# Mutations in a minibinder designed against thiol peroxidase

The target is thiol peroxidase from Listeria monocytogenes serotype 4b.

Target sequence: MTQVTFKHNPVTLVGTERKVGDKAPNFTVVNRDLEEVTLHDYDGKVRLISVVPSIDTSVCSTQTRKFNEEASNLDNTVVLTISVDLPFAQKKWCAAEGLPNAITLSDHRDLSFGEAYGVVMKELRLLARSVFVVNAAGEIVYTEVVPEGSDHPNYEAAIEAAKKA

Starting binder sequence: GIEELRREAENLPEDDLEGWDALRQRVLRRFMRVMEEEGLESPRAKEHNALKEEVEAKLARAMERYERERAQ

Predicted complex (target, then binder):
Amino acid sequence: MTQVTFKHNPVTLVGTERKVGDKAPNFTVVNRDLEEVTLHDYDGKVRLISVVPSIDTSVCSTQTRKFNEEASNLDNTVVLTISVDLPFAQKKWCAAEGLPNAITLSDHRDLSFGEAYGVVMKELRLLARSVFVVNAAGEIVYTEVVPEGSDHPNYEAAIEAAKKA
Amino acid sequence: GIEELRREAENLPEDDLEGWDALRQRVLRRFMRVMEEEGLESPRAKEHNALKEEVEAKLARAMERYERERAQ
């Protein structure tokens, strides 16, 4: 069992761990207009799901910028940034970072995404830094849960997986 | 310090959604800094986490009220 840490402190992951080959589980999250969004709203597209603990940190800003700059232009691909921040906070953050077109989705209500993908950090009530790529057919083709949450994910591997999906 | 954050929590109206979210972000930022410096199990980290949980509960109530009134 892979141990994860955040700021070098061990944390407990809650939810169902996912692996390459799994059918991507559904979730219900909230967009910046307070509308419910599910995984199936993007059926038929490659979905790069970029998960961040909190958008108000430099690593989260870099992760969001890098995936949106390098993966959102891929054929039939959408980048979804998910955190537990409120939709209002995500909207303000995107404007401040110069990323007004980034798709941000909030898991704040009931941790639907975090539980379904096994990335809830119980002690913090935040999502562990992670990346999932779901192909057009709804199958997970890339998973990464970053072992230390203050470290960056493997951007190149995730983007390559989205290209080949 | 934490006493400053506690005073802010005591003075926010219960339905001030933007205020609770701003306070949550500041408490979270401080909690992460204390956790990094002293560890998750340190007395100061536990103290900040307790305040974080209190503010999160207040924010959840404010958000629920906002959504209910918007639906009417």

All structures and effects described here are computed predictions, and none has been tested experimentally.

## Step 1: Glu4 to Ala, Arg44 to Glu, His48 to Phe

The starting binder is the first template, the best design so far. Its Glu4 (helix 1), Arg44 and His48 (helix 3) make no steady target contact. The mutations render it about equally potent in predicted binding, so the template stands. The new residues also stay clear of the target, which may explain the tolerance.

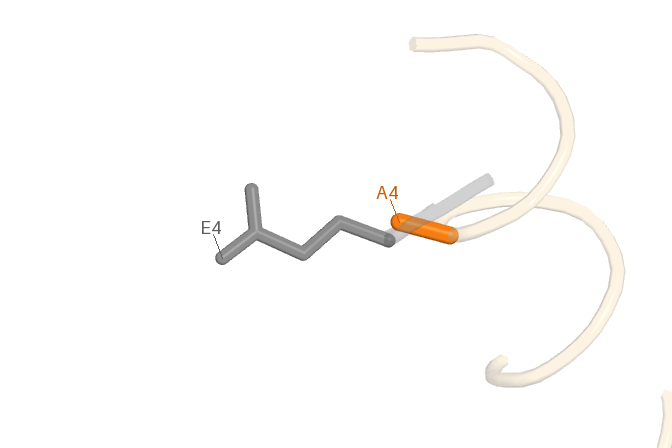
Glu4 to Ala, with the old side chain gray and the new orange; target residues, blue in close-ups, are too distant to appear. Here and below, any dashes link polar atoms that lie close in one sampled model; the description keeps to bonds found in a majority of the models.

## Step 2: Glu67 to Leu

Binder Glu67, in helix 3, forms a salt bridge with target Arg109. With leucine here, predicted binding improves, and this variant becomes the template. Leu67 rests against target Leu34, and binder Arg70 gains a hydrogen bond to the backbone of target Asp33. These gains plausibly outweigh the lost charge pair.

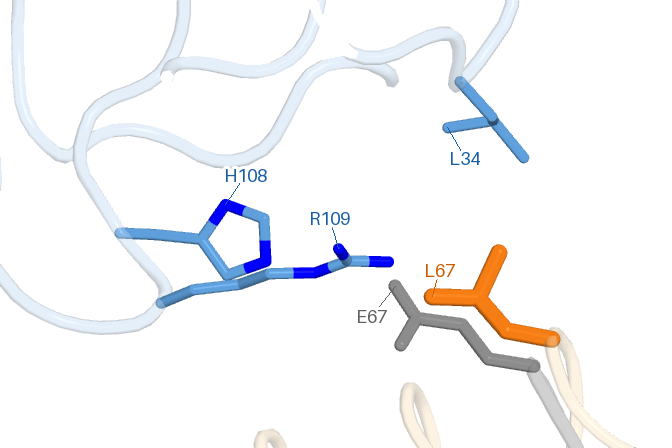
Glu67 to Leu beside target Leu34, His108 and Arg109.

## Step 3: Phe31 to Trp, Met32 to Asp, Tyr66 to Val

In helix 2, binder Phe31 contacts target Leu124, and Met32 contacts target Phe6 and Lys7. Binder Tyr66, in helix 3, meets target Leu34. Predicted affinity falls sharply relative to the template. Trp31 additionally reaches target Leu126 and Asp32 pairs with Lys7, but Val66 only grazes Leu34. Lost nonpolar packing at positions 32 and 66 may be responsible.

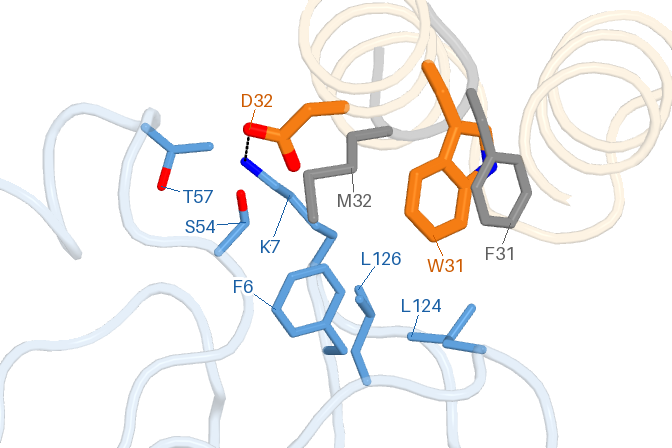
Met32 to Asp and Phe31 to Trp near target Phe6, Lys7, Leu124 and Leu126.

## Step 4: Arg70 to Gln

Binder Arg70, late in helix 3, touches target Leu34 and bonds to the backbone of target Asp33. The predicted verdict on glutamine is neutral for binding, and the template is kept. Gln70 holds neither contact, suggesting that both are dispensable.

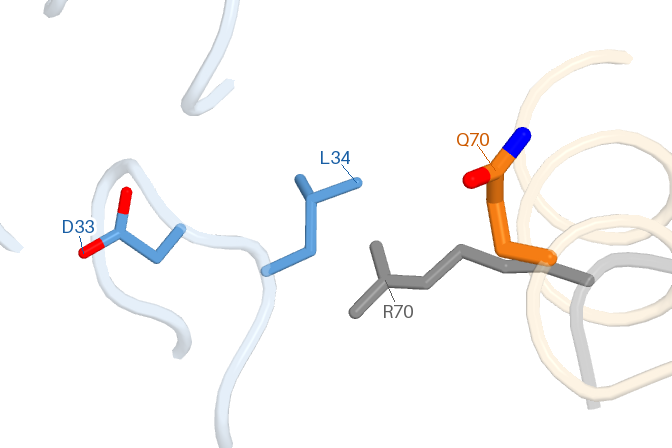
Arg70 to Gln beside target Asp33 and Leu34.

## Step 5: Leu17 to Ala, Lys46 to Arg, Glu54 to Arg, Leu67 to Glu

Binder Leu17, in helix 2, contacts target Phe88, and Leu67 contacts target Leu34. Lys46 and Glu54, in helix 3, have no steady partner. The mutations render the binder more potent in predicted binding, and all four enter the template. Ala17 still touches Phe88, now joined by binder Glu18 and Asp21, while Glu67 regains target Arg109. The smaller alanine may let helix 2 settle against the ring, although this step isolates no mutation.

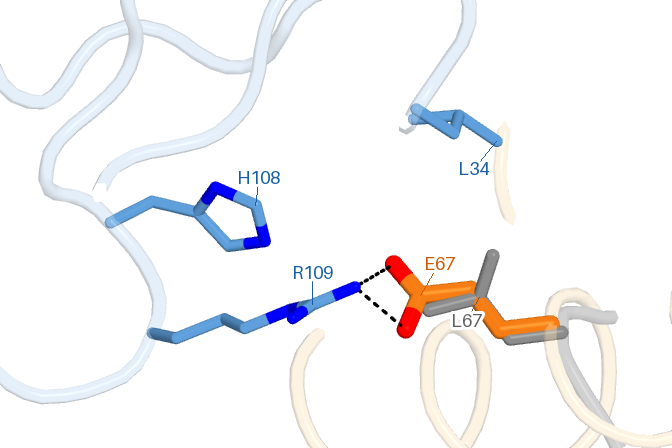
Leu67 to Glu beside target Leu34, His108 and Arg109.

## Step 6: Tyr66 to Asn

Binder Tyr66 lies against target Leu34 and Phe88. With asparagine here, predicted binding weakens greatly, so tyrosine stays. Asn66 holds neither partner, and binder Met63 also loses Phe88. A short polar side chain probably cannot span these nonpolar residues as the ring does.

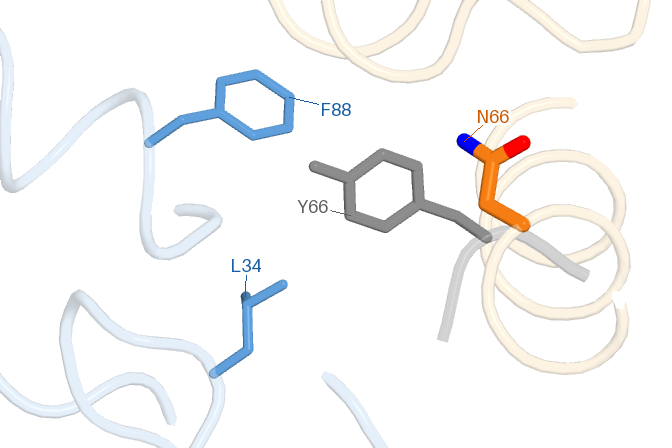
Tyr66 to Asn beside target Leu34 and Phe88.

## Step 7: Arg30 to Glu

Binder Arg30, in helix 2, has no lasting target contact. Predicted affinity is maintained after the charge reversal, and the template is unchanged. Glu30 likewise finds no partner. The salt bridge from binder Arg24 to target Asp85 disappears without evident cost.

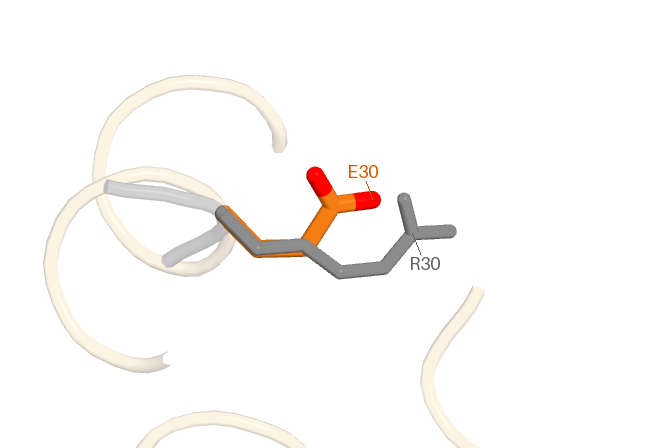
Arg30 to Glu, with no target residue near enough to draw.

## Step 8: Asp21 to Ile, Lys52 to Leu, Tyr66 to Leu

Binder Asp21 (helix 2) contacts target Leu86 and Phe88, Lys52 (helix 3) bonds to the backbone of target Leu124, and Tyr66 spans target Leu34 and Phe88. The set is predicted to destabilize binding and is dropped. Ile21 adds target Ala89, but Leu52 merely brushes target Arg125 and Leu66 keeps only Phe88. The lost hydrogen bond and lost ring could both contribute.

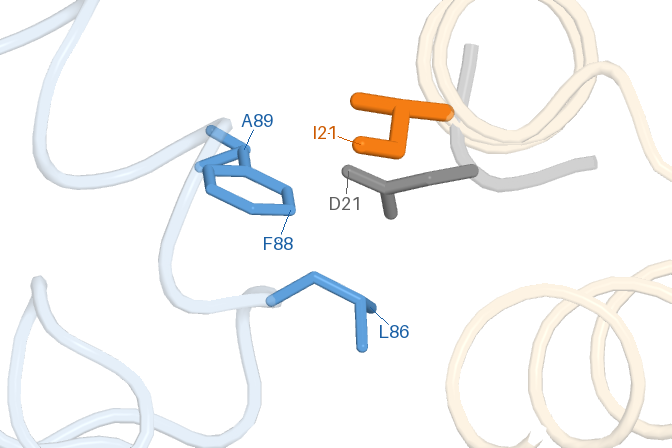
Asp21 to Ile beside target Leu86, Phe88 and Ala89.

## Step 9: Ala17 to Leu, Phe31 to Leu, Pro43 to Glu

Binder Ala17 touches target Phe88 and Phe31 touches target Leu124, while Pro43, in helix 3, has no steady partner. The mutations leave the binder neither more nor less potent in predicted binding and are not retained. Leu17 keeps Phe88, Leu31 scarcely reaches Leu124, and Glu43 stays free. The contacts do not explain why thinner packing is tolerated.

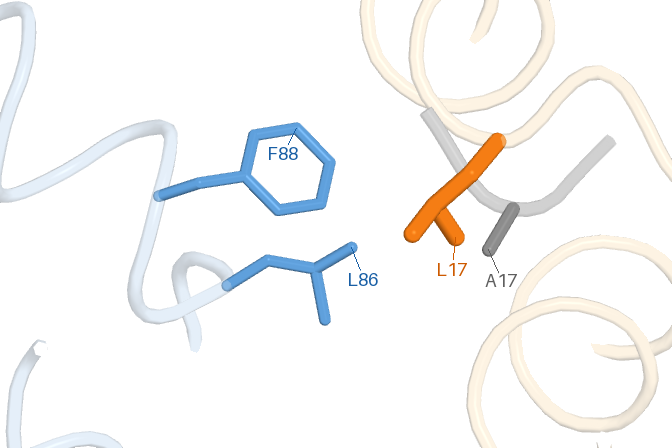
Ala17 to Leu beside target Leu86 and Phe88.

## Step 10: Glu18 to Phe, Gln25 to Leu, Glu41 to Asp, Glu53 to Lys

In helix 2, binder Glu18 contacts target Phe88 and Gln25 contacts target Ala89. Binder Glu41 (loop) and Glu53 (helix 3) lack steady partners. With these mutations, predicted binding holds steady, and the template remains. Phe18 keeps Phe88, Leu25 skims target Ser54, Asp85 and Ala89, and the other two stay free. The added nonpolar surface apparently finds little new packing.

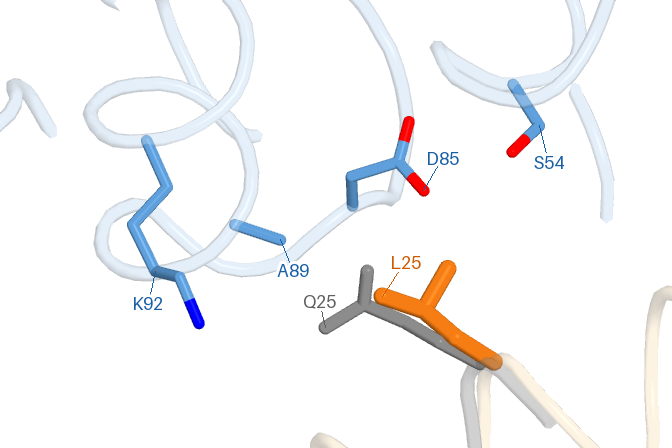
Gln25 to Leu near target Ser54, Asp85, Ala89 and Lys92.

## Step 11: Ala17 to Leu

Binder Ala17, against target Phe88, now changes alone. Predicted affinity decreases relative to the template, which keeps alanine. Leu17 still touches Phe88, but binder Glu18 and Asp21 lose it, suggesting that leucine holds its neighbors off the ring. The penalty seems to depend on context, since none is evident in step 9, where Asp21 keeps its contact.

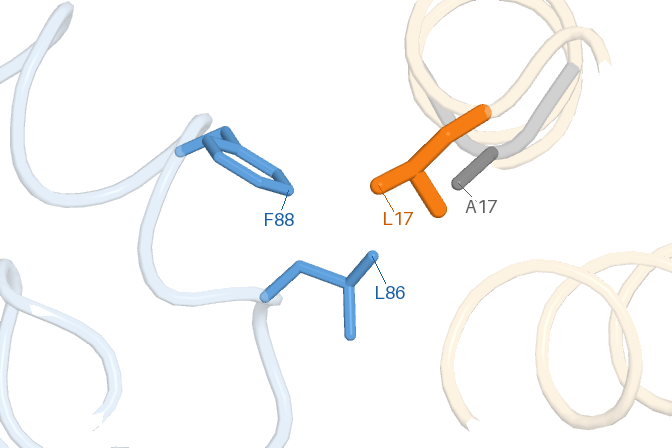
Ala17 to Leu near target Leu86 and Phe88.

## Step 12: Leu59 to Phe

Binder Leu59, in helix 3, rests on target Leu86. Phenylalanine is predicted to be neutral for binding and is not adopted. Phe59 also reaches target Pro87, Phe88 and His108, but binder Ala17 loses Phe88 and binder Met63 loses Leu86. Gains and losses may cancel.

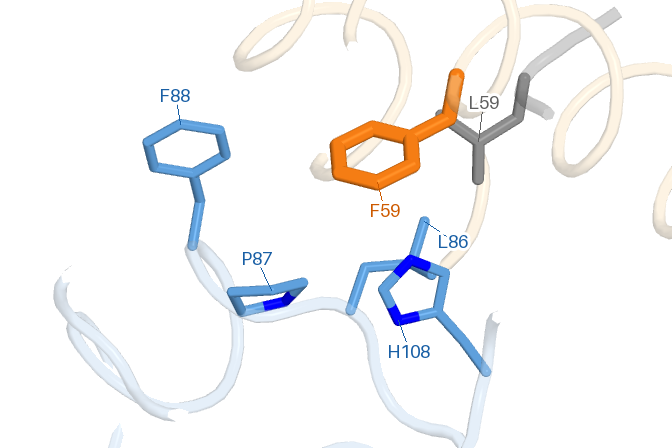
Leu59 to Phe beside target Leu86, Pro87, Phe88 and His108.

## Step 13: Glu18 to Tyr, Asp21 to Trp, Glu67 to Tyr, Arg70 to Tyr

Binder Glu18 and Asp21 share target Phe88, with Asp21 also on target Leu86. Binder Glu67 pairs with target Arg109, and Arg70 meets target Asp33 and Leu34. The mutations render the binder less potent in predicted binding and are discarded. Tyr18 keeps Phe88 and Tyr70 keeps Leu34, while Trp21 adds target Asp85 and Ala89, and Tyr67 covers target Val30, Leu34, His108 and Arg109. Binder salt bridges to target Asp56, Asp85 and Arg109 vanish, perhaps costing more than the rings supply.

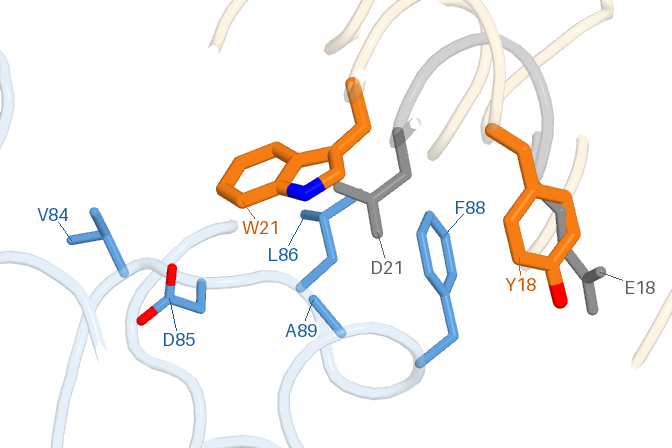
Asp21 to Trp and Glu18 to Tyr near target Asp85, Leu86, Phe88 and Ala89.

## Step 14: Glu36 to Gly, Asn49 to Leu, Lys52 to Phe

Binder Glu36, in helix 2, forms a salt bridge with target Lys7. In helix 3, Asn49 and Lys52 bond to the backbones of target Glu123 and Leu124, respectively. With these mutations, predicted binding weakens greatly, and the template stands. Each new residue only grazes the former partner. Losing these polar links together is a likely cause, and glycine may also loosen the helix.

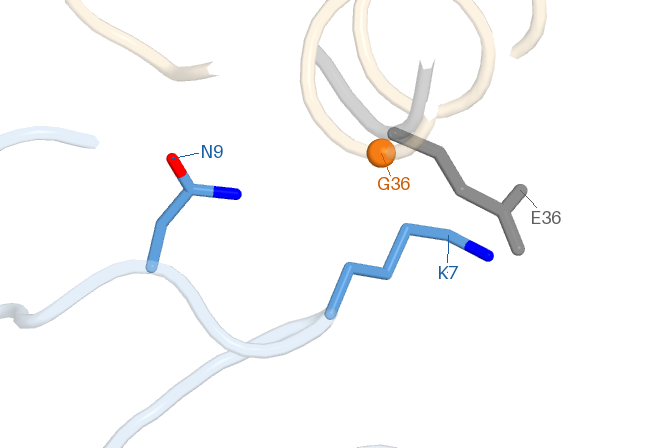
Glu36 to Gly beside target Lys7 and Asn9.

## Step 15: Arg29 to Asn

Binder Arg29, in helix 2, pairs with target Asp56. Following the mutation, predicted affinity stays level with the template, which is retained. Asn29 makes no steady contact, so this salt bridge probably adds little, as is common where water competes for the charges.

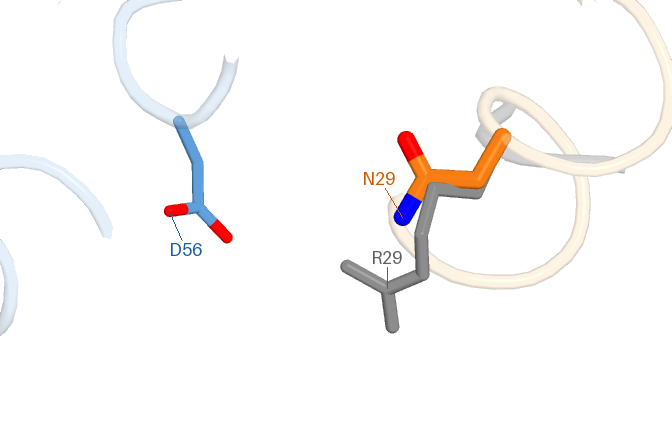
Arg29 to Asn beside target Asp56.

## Step 16: Glu10 to Ala, Asp21 to Ser, Lys52 to Phe

Binder Glu10, in helix 1, has no steady partner, Asp21 contacts target Leu86 and Phe88, and Lys52 bonds to the backbone of target Leu124. The predicted verdict is stabilizing for binding, and all three mutations join the template. Ala10 stays free, Ser21 keeps both contacts, and Phe52 lies against target Leu126. Binder Gln25 gains a hydrogen bond to target Asp56, and binder Glu56 settles against target Arg125. New nonpolar packing and less negative charge near target Asp85 may both help, but neither is isolated.

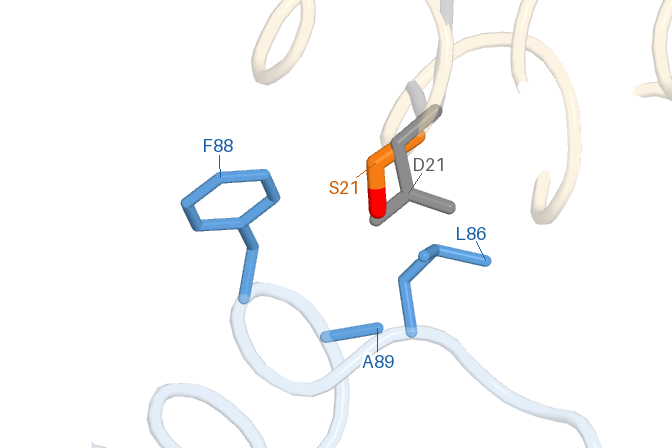
Asp21 to Ser beside target Leu86, Phe88 and Ala89.

## Step 17: Asn49 to Leu

Binder Asn49 now forms hydrogen bonds with target Arg125 and the backbone of target Glu123. Leucine renders the binder less potent in predicted binding, so asparagine stays. Leu49 hardly reaches Glu123, and binder Phe52 loses target Leu126. The amide's bonds, which a leucine side chain cannot make, probably hold helix 3 against this target loop.

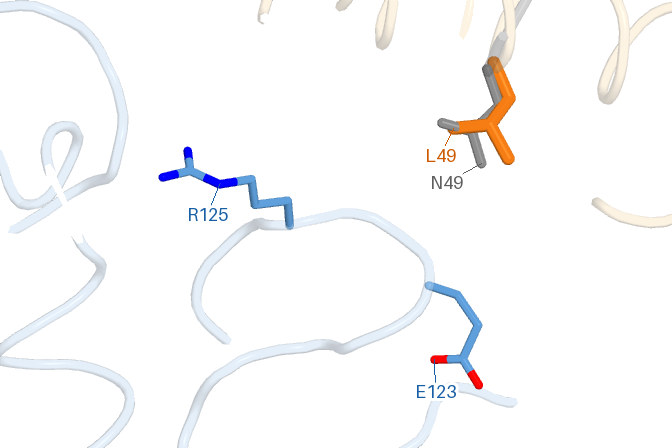
Asn49 to Leu beside target Glu123 and Arg125.

## Step 18: Phe31 to Leu, Met32 to Phe, Asn49 to Thr

Binder Phe31 contacts target Leu124, Met32 contacts target Phe6 and Lys7, and Asn49 bonds to target Glu123 and Arg125. With these mutations, predicted binding is about unchanged, and the template is kept. Leu31 only brushes Leu124 and Thr49 has no steady partner, but Phe32 adds target Ser54, Thr57 and Leu126. Its broader packing may offset the lost hydrogen bonds.

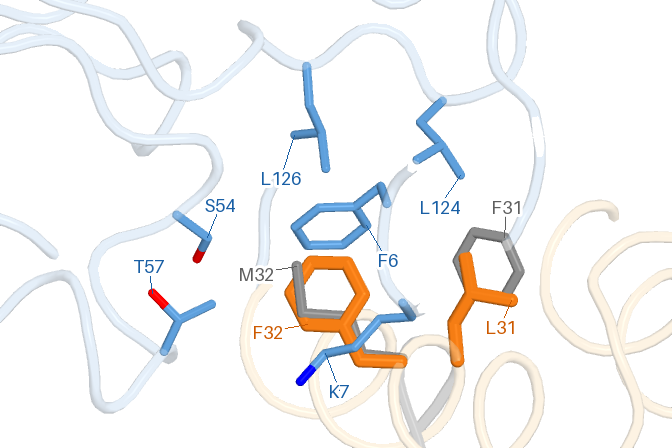
Met32 to Phe and Phe31 to Leu near target Phe6, Lys7, Ser54, Thr57, Leu124 and Leu126.

## Step 19: Ser21 to Trp, Glu36 to Trp, Glu56 to Tyr, Tyr66 to Val

Binder Ser21 touches target Leu86 and Phe88, and Tyr66 spans target Leu34 and Phe88. Binder Glu36 and Glu56 pair with target Lys7 and Arg125, respectively. Predicted affinity drops steeply from the template, and the set is rejected. The binder shifts on the target. The new rings keep the old partners but cannot form salt bridges, and Val66 scarcely meets Leu34. Added bulk, lost charge pairs and the missing Tyr66 ring may all contribute.

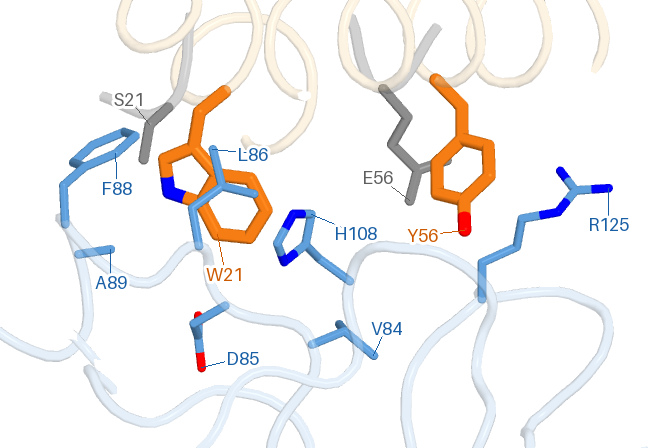
Ser21 to Trp and Glu56 to Tyr near target Asp85, Leu86, Phe88, Ala89 and Arg125.

## The final design and the target's preferences

The best design is the template from step 16, predicted to bind far better than the start through a confidently modelled interface. It carries Glu10 to Ala, Leu17 to Ala, Asp21 to Ser, Lys46 to Arg, Lys52 to Phe and Glu54 to Arg.

Final binder sequence: GIEELRREAANLPEDDAEGWSALRQRVLRRFMRVMEEEGLESPRAREHNALFERVEAKLARAMERYERERAQ

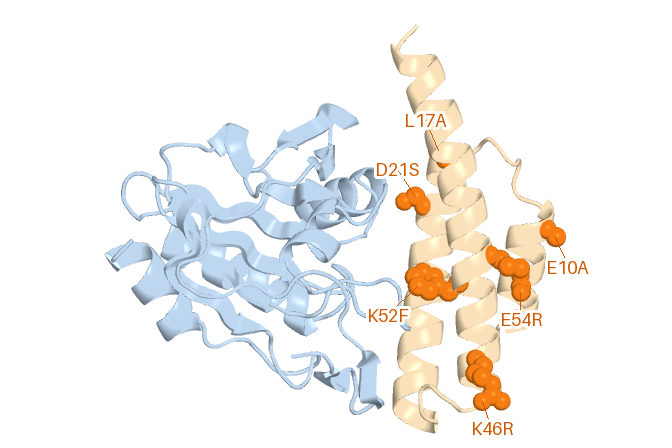
The final complex, with the target pale blue, the binder pale orange and side chains that differ from the start as orange spheres.

The predictions favor covering two nonpolar regions of the target. At target Leu34, Leu86 and Phe88, they favor small binder residues at 17 and 21, nonpolar ones at 59 and 63, and above all the ring of Tyr66. At target Phe6, Leu124 and Leu126, the favored design presents Leu28, Phe31, Met32, Met35 and Phe52.

Among polar contacts, the best supported are the hydrogen bonds from binder Asn49 to target Glu123 and Arg125. Acidic binder residues at 36 and 56 suit target Lys7 and Arg125, though neither is tested alone, while binder Arg29 and Arg70 appear replaceable.

The predictions argue against shrinking Tyr66, since every variant that does so fares worse, and against leucine at 49. Less certainly, they disfavor bulk at 17 or 21, aspartate at 32, and trading several salt bridges for aromatic rings at once.